Interviewer: The target is dihydroneopterin aldolase from Ferrovum: MPLPSLLSSDSLTRFVLEGIDLELEIGINAFEIGKPQKVSLTVSVEVPDTLCHIADSREGLLSGYDYNHVYDAIKQAISEPVTLIEVLAQRIADLLLRNPEVRVCEIKVMKYRMWPEVATVSVSIRRSQPLRPGAV

The starting design is a 78-residue minibinder: MSLEEILNFIRFRLLIALYLMENADPDMNYEATVHMRLRLRPDDDDDDDDEYLDIYGSISRDDDGNIVFRFSREYSRS

How does it sit on the target?

Designer: Its first strand pairs, backbone to backbone, with the target stretch from Glu117 to Ser128. Its first helix lies alongside, placing Phe9 against target Trp115 and Val121, while Arg13, Ile16 and Leu20 gather around target Glu86, with Arg13 forming a salt bridge. All structures and outcomes here are computed, and none has been measured experimentally.

Interviewer: What does changing the binder by p.Leu20Arg/p.Glu31Val do to the interaction?

Designer: It is predicted to loosen it. Leu20 rests against target Glu86, Val87 and Gln90, whereas arginine loses the Glu86 contact despite its complementary charge. Val31 keeps the backbone bond to target Arg126. Either change could be responsible, and the starting design remains the current lead.

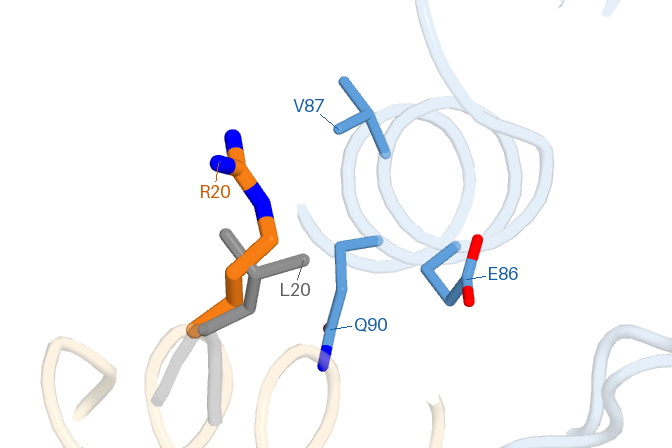
The p.Leu20Arg change beside target Glu86, Val87 and Gln90, with the old side chain gray, the new one orange and target residues blue. Dashes in these pictures mark polar contacts in a single prediction; a bond that most other predictions lack is treated as absent in the text.

Interviewer: Is binding worse or better with p.Met1Lys/p.Arg13Tyr?

Designer: Worse, by prediction. Lys1 preserves methionine's contacts with target Trp115 and Glu117. Tyr13 lies against target Ile85, Glu86 and Val123, but a neutral ring cannot replace the salt bridge, which may explain the decline. The binder's Phe9 and Leu20 also lose some packing.

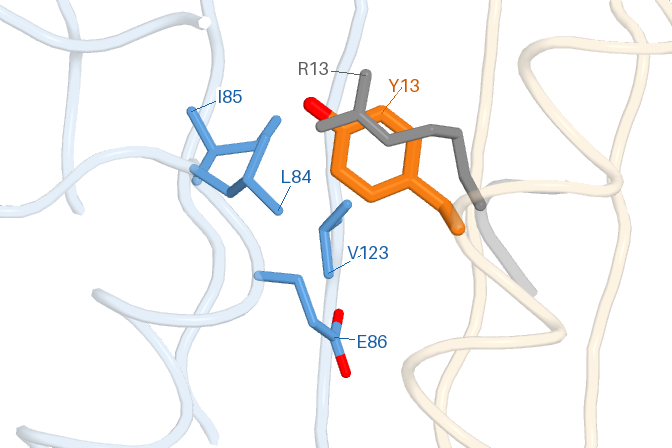
The p.Arg13Tyr change with target Leu84, Ile85, Glu86 and Val123.

Interviewer: How does p.Glu31Ile/p.Ala32Glu alter the interaction?

Designer: The modelled interaction is diminished. Ala32 only grazes the target strand. Glutamate reaches target Val123 and Ile125, but brings its negative charge near target Glu86, so repulsion is a plausible cost. Ile31 retains the backbone pairing.

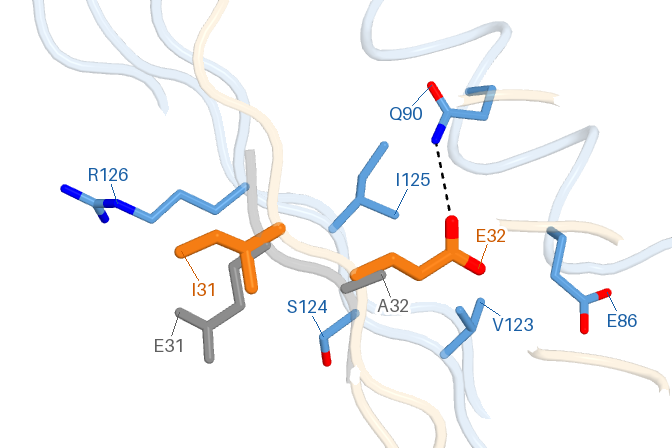
The p.Glu31Ile/p.Ala32Glu changes near target Glu86, Val123, Ile125 and Arg126.

Interviewer: What's the verdict on p.Phe9Val/p.Ala32Ile?

Designer: No real difference in predicted binding, so the current lead stays. The smaller Val9 still touches target Trp115 but loses Val121, while Ile32 settles against target Ile125. Hydrophobic contact gained in one place may offset that lost in another.

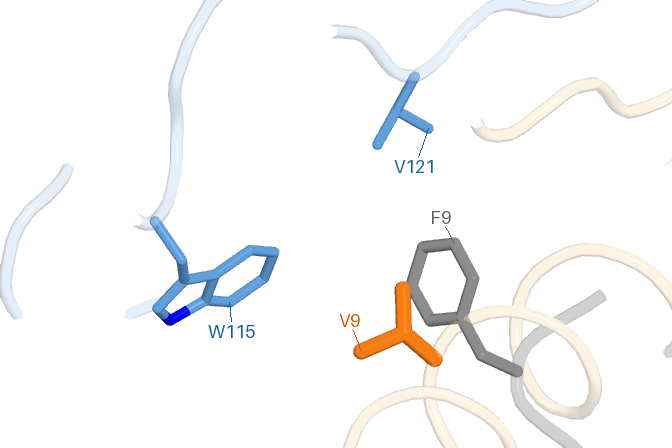
The p.Phe9Val change with target Trp115 and Val121.

Interviewer: Would p.Asn29Thr/p.Arg37Lys be a stronger or a weaker candidate?

Designer: Neither; the two are computed to be about equivalent. Position 29 still bonds to target Ser128, and position 37 to target Ala119 and Thr120. These are backbone bonds, which probably explains why similar side chains can stand in.

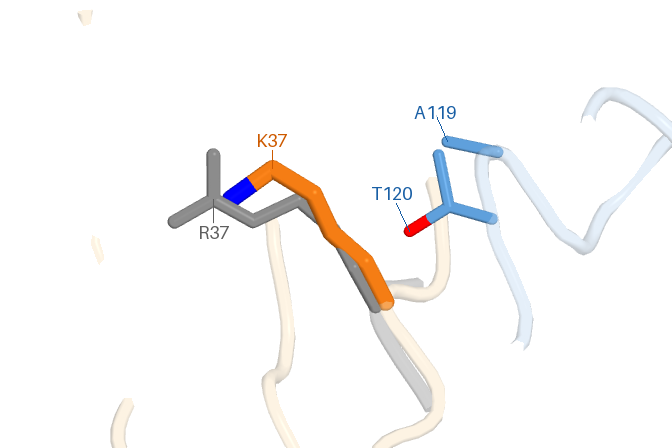
The p.Arg37Lys change alongside target Ala119 and Thr120.

Interviewer: Which direction does binding move with p.Ile16Val/p.Ala17Gly?

Designer: Downward, in the prediction. Ile16 leans on target Leu84 and Glu86, which the shorter valine hardly reaches. Gly17, like alanine, makes little contact, and glycine tends to destabilize helices. Lost packing and a more flexible helix could both contribute.

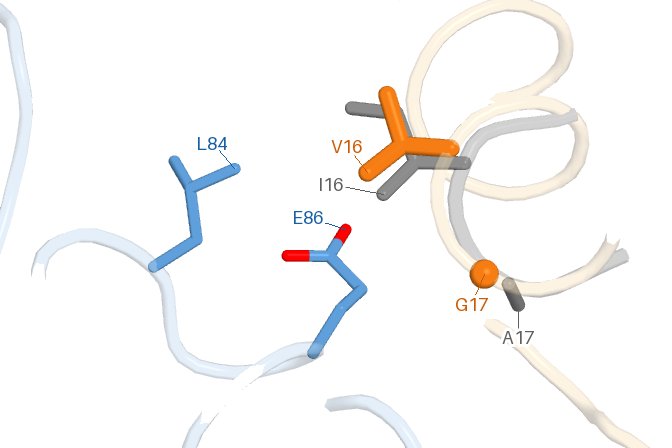
The p.Ile16Val/p.Ala17Gly changes beside target Leu84 and Glu86.

Interviewer: What does p.Ile16Asn/p.Asn29Tyr do to the interaction?

Designer: Nothing notable; it is predicted to hold. Asn16 gives up target Leu84 but hydrogen-bonds to target Glu86. Tyr29 keeps its backbone bond and adds packing against target Arg126. These gains may balance the loss, but the variant is not carried forward.

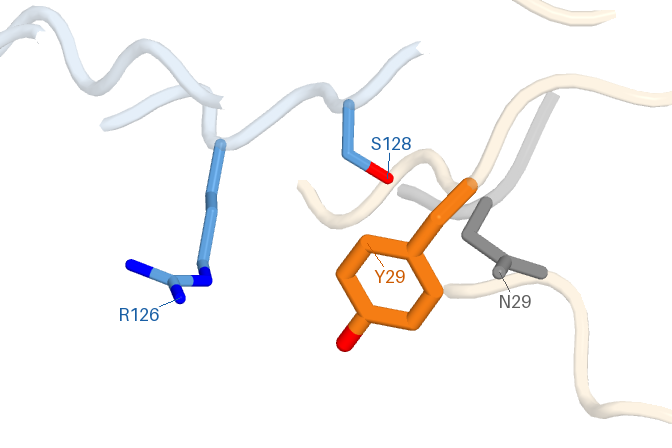
The p.Asn29Tyr change with target Arg126 and Ser128.

Interviewer: Is binding worse or better with p.Thr33Val/p.Met36Trp?

Designer: Neither; it is expected to stay about level. Val33, branched like threonine, maintains the backbone bond to target Ser124. Trp36 adds target Trp115 to methionine's contacts with Val118 and Val121, but the binder's Phe9 loses target Val121. The larger ring may simply redistribute the packing.

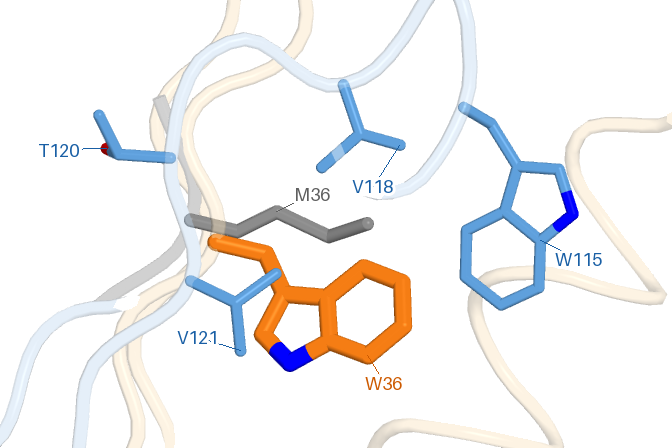
The p.Met36Trp change among target Trp115, Val118, Thr120 and Val121.

Interviewer: How does p.Tyr30Leu/p.Arg37His alter the interaction?

Designer: It diminishes the predicted interaction. Leu30 rests on target Arg127, which tyrosine only brushes, and His37 preserves arginine's contacts with target Ala119 and Thr120. The contacts don't explain this result.

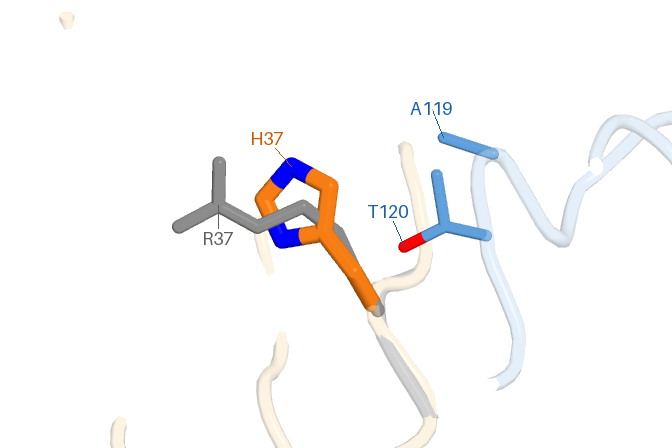
The p.Arg37His change alongside target Ala119 and Thr120.

Interviewer: What's the verdict on p.Met21Thr/p.Glu31Tyr?

Designer: Unfavorable: weaker predicted binding. Met21 has only glancing contact with target Gln90 and Ile125, whereas Thr21 meets target Arg127. Tyr31 keeps the backbone bond to target Arg126. No lost contact accounts for the decline, though removing an acid near that arginine might cost some electrostatic attraction.

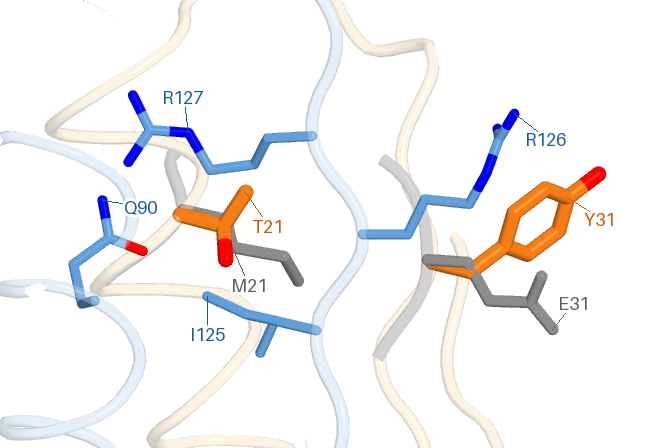
The p.Met21Thr/p.Glu31Tyr changes with target Gln90, Ile125, Arg126 and Arg127.

Interviewer: Would p.Arg13Ile/p.Glu31Leu be a stronger or a weaker candidate?

Designer: Much weaker, the prediction suggests. Ile13 cannot form the salt bridge and scarcely reaches target Glu86, while the binder's Phe9 and Leu20 lose some packing. Leu31 stays paired through its backbone. As with tyrosine at 13, the missing bridge is a likely cause, although the change at 31 may share the blame.

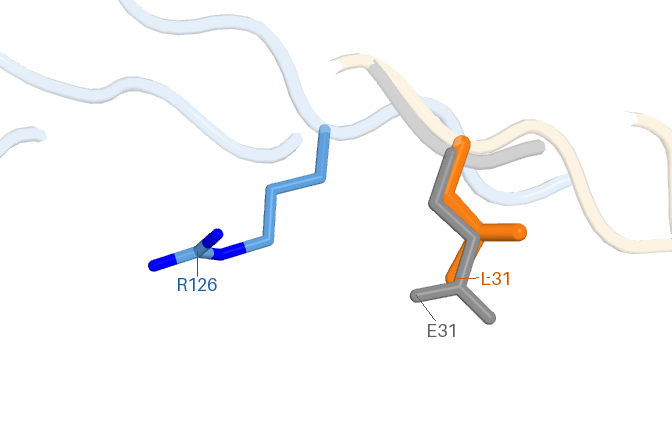
The p.Glu31Leu change next to target Arg126.

Interviewer: Which direction does binding move with p.Asn29Val/p.Arg39Leu?

Designer: Upward, as modelled, and this variant becomes the current lead. Both positions keep their backbone bonds, to target Ser128 and Glu117 respectively. Leu39 adds nonpolar contact with target Ala119, and the binder's Tyr30 now lies against target Arg127. The extra packing may help, as may valine's preference for strands.

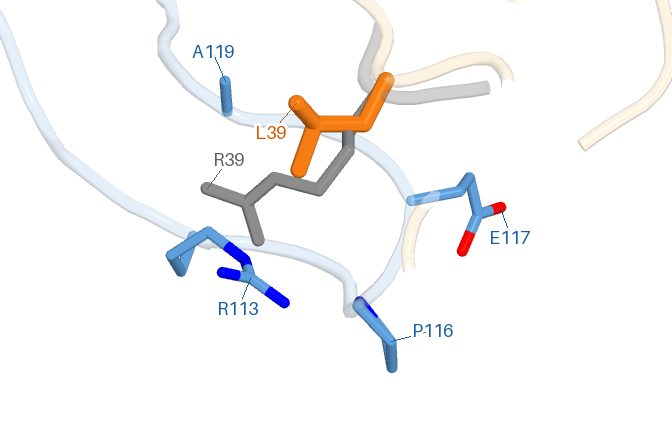
The p.Arg39Leu change with target Arg113, Pro116, Glu117 and Ala119.

Interviewer: What does p.Glu31Leu/p.Leu38Gly do to that lead's interaction?

Designer: It is predicted to loosen it greatly. Leu38 sits against target Val118, and glycine all but removes that contact while probably making the strand floppier. Leu31 again keeps its backbone bond, but it also appears in the earlier steep decline, so glycine cannot be singled out.

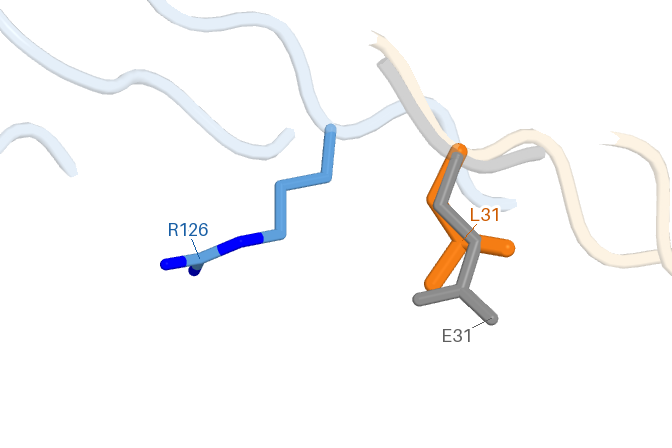
The p.Glu31Leu change beside target Arg126.

Interviewer: Is binding worse or better with p.Met1His/p.Met28Phe?

Designer: The computed binding is worse. His1 keeps methionine's contacts and adds a hydrogen bond to target Glu117. Phe28 trades target Leu97 and Arg127 for Ser128 and Pro130, and the binder's Phe9 loses target Val121. A rigid ring may suit the loop at 28 poorly, though that change is not isolated.

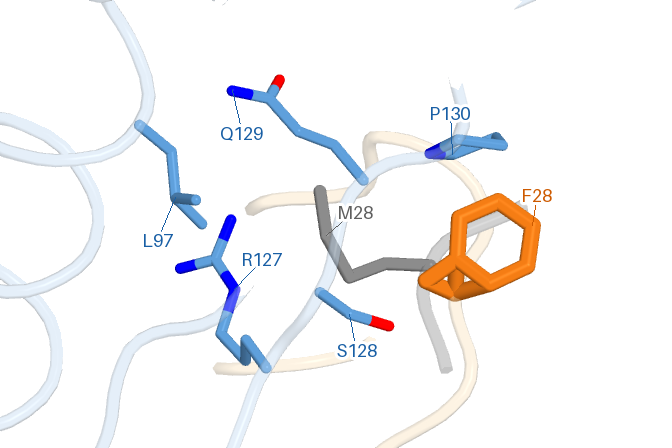
The p.Met28Phe change among target Leu97, Arg127, Ser128 and Pro130.

Interviewer: How does p.Ala17Glu/p.Thr33Tyr alter the interaction?

Designer: The predicted interaction is sharply diminished, and no reliable bound arrangement emerges. In the current lead, Ala17 sits by target Glu86 and Thr33 pairs with target Ser124. An acid at 17 could repel that glutamate, or tyrosine could crowd the interface, but there are no dependable new contacts to check either idea.

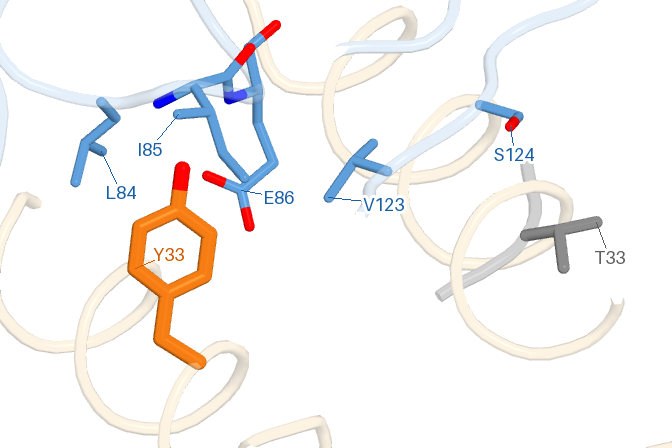
The p.Thr33Tyr change, with the variant overlaid on the current lead's pose, near target Leu84, Ile85, Glu86, Val123 and Ser124.

Interviewer: What's the verdict on p.Ile16Lys/p.Val29Gln?

Designer: Unfavorable, with weaker binding expected. Lys16 still touches target Glu86, but forms no salt bridge and loses target Leu84. Unlike asparagine there, it gains no hydrogen bond in return, which may matter. Gln29 retains the backbone bond to target Ser128, although glutamine favors strands less than valine does.

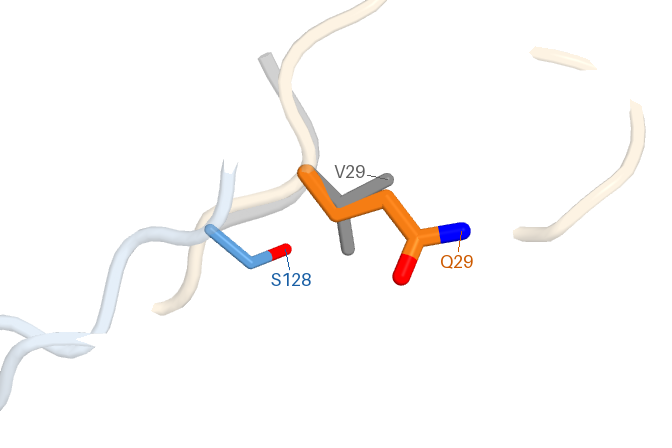
The p.Val29Gln change next to target Ser128.

Interviewer: Would p.Leu15Gln/p.Ala17Leu be a stronger or a weaker candidate?

Designer: Stronger, by prediction, and it becomes the current lead. Where alanine hardly reaches the target, Leu17 fits against its Glu86, Val123 and Ile125. The binder's Tyr30 also gains a hydrogen bond to target Gln90 and packing with Gln90 and Ile125. Position 15 makes no consistent contact before or after, so filling space at 17 is the likelier explanation, though Gln15 could act indirectly.

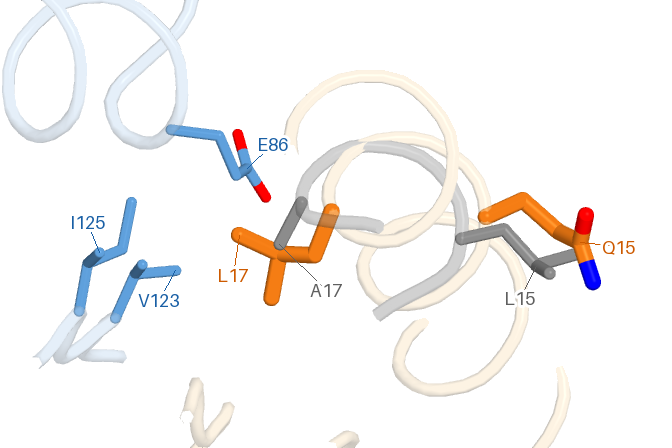
The p.Leu15Gln/p.Ala17Leu changes with target Glu86, Val123 and Ile125.

Interviewer: Which direction does binding move with p.Met28Asp/p.Met36Val?

Designer: Upward in the prediction, so both changes are kept. Asp28 gives up methionine's contact with target Leu97, stays against Ser128 and Gln129, and forms a salt bridge with target Arg127. Val36 largely withdraws from target Val118. The new charge pair plausibly outweighs the lost packing.

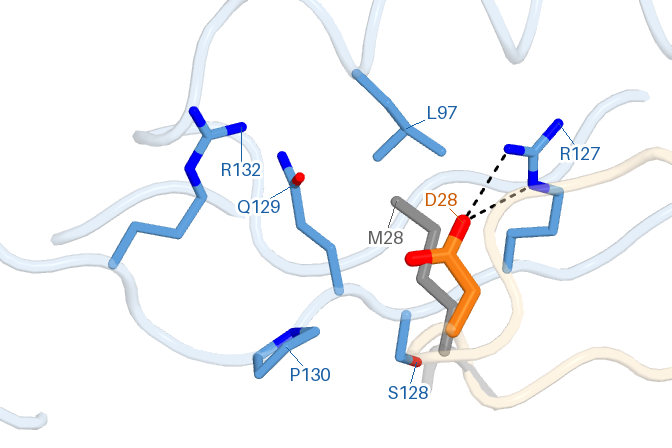
The p.Met28Asp change among target Leu97, Arg127, Ser128 and Gln129.

Interviewer: Which design comes out best overall?

Designer: The one carrying p.Leu15Gln/p.Ala17Leu/p.Met28Asp/p.Asn29Val/p.Met36Val/p.Arg39Leu. Its interface is confidently modelled, and its predicted binding is far better than the starting design's.

Its sequence is: MSLEEILNFIRFRLQILLYLMENADPDDVYEATVHVRLLLRPDDDDDDDDEYLDIYGSISRDDDGNIVFRFSREYSRS

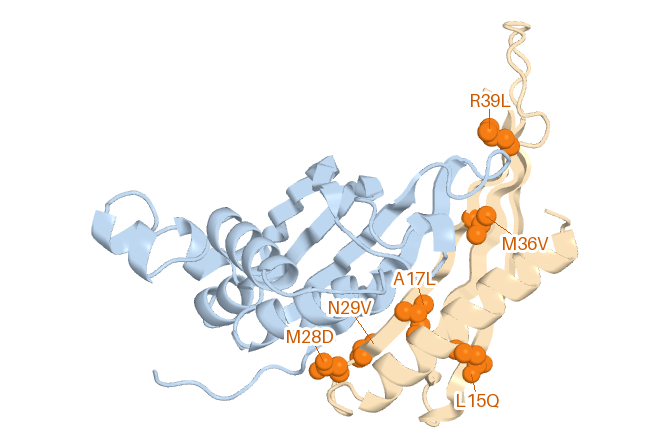
The whole final complex, with the target pale blue, the binder pale orange and side chains that differ from the start as orange spheres.

Interviewer: What does this target want from a binder?

Designer: The predictions favor a strand paired along target Glu117 to Ser128 through binder positions 29, 31, 33, 35, 37 and 39. Side chains still appear to matter there: Val29 and Leu39 help as a pair, Leu38 covers target Val118, and Tyr30 offers both a ring for packing and a hydrogen bond to target Gln90.

On the binder's helix, they favor Arg13 bridging to target Glu86, surrounded by hydrophobic Ile16, Leu17 and Leu20, with aromatic Phe9 against target Trp115. In the loop, they favor aspartate at 28, facing target Arg127. Position 36 seems tolerant of size.

They disfavor acids at binder positions 17 or 32, near target Glu86, glycine at 17 or 38, and losing Arg13. Every variant replacing Glu31 also fares worse, even with its backbone bond intact. Since all changes come in pairs, each preference is an inference, but together they favor keeping the strand paired, filling the space beside target Val123 and Ile125 with a nonpolar side chain, and meeting target Glu86 and Arg127 with salt bridges.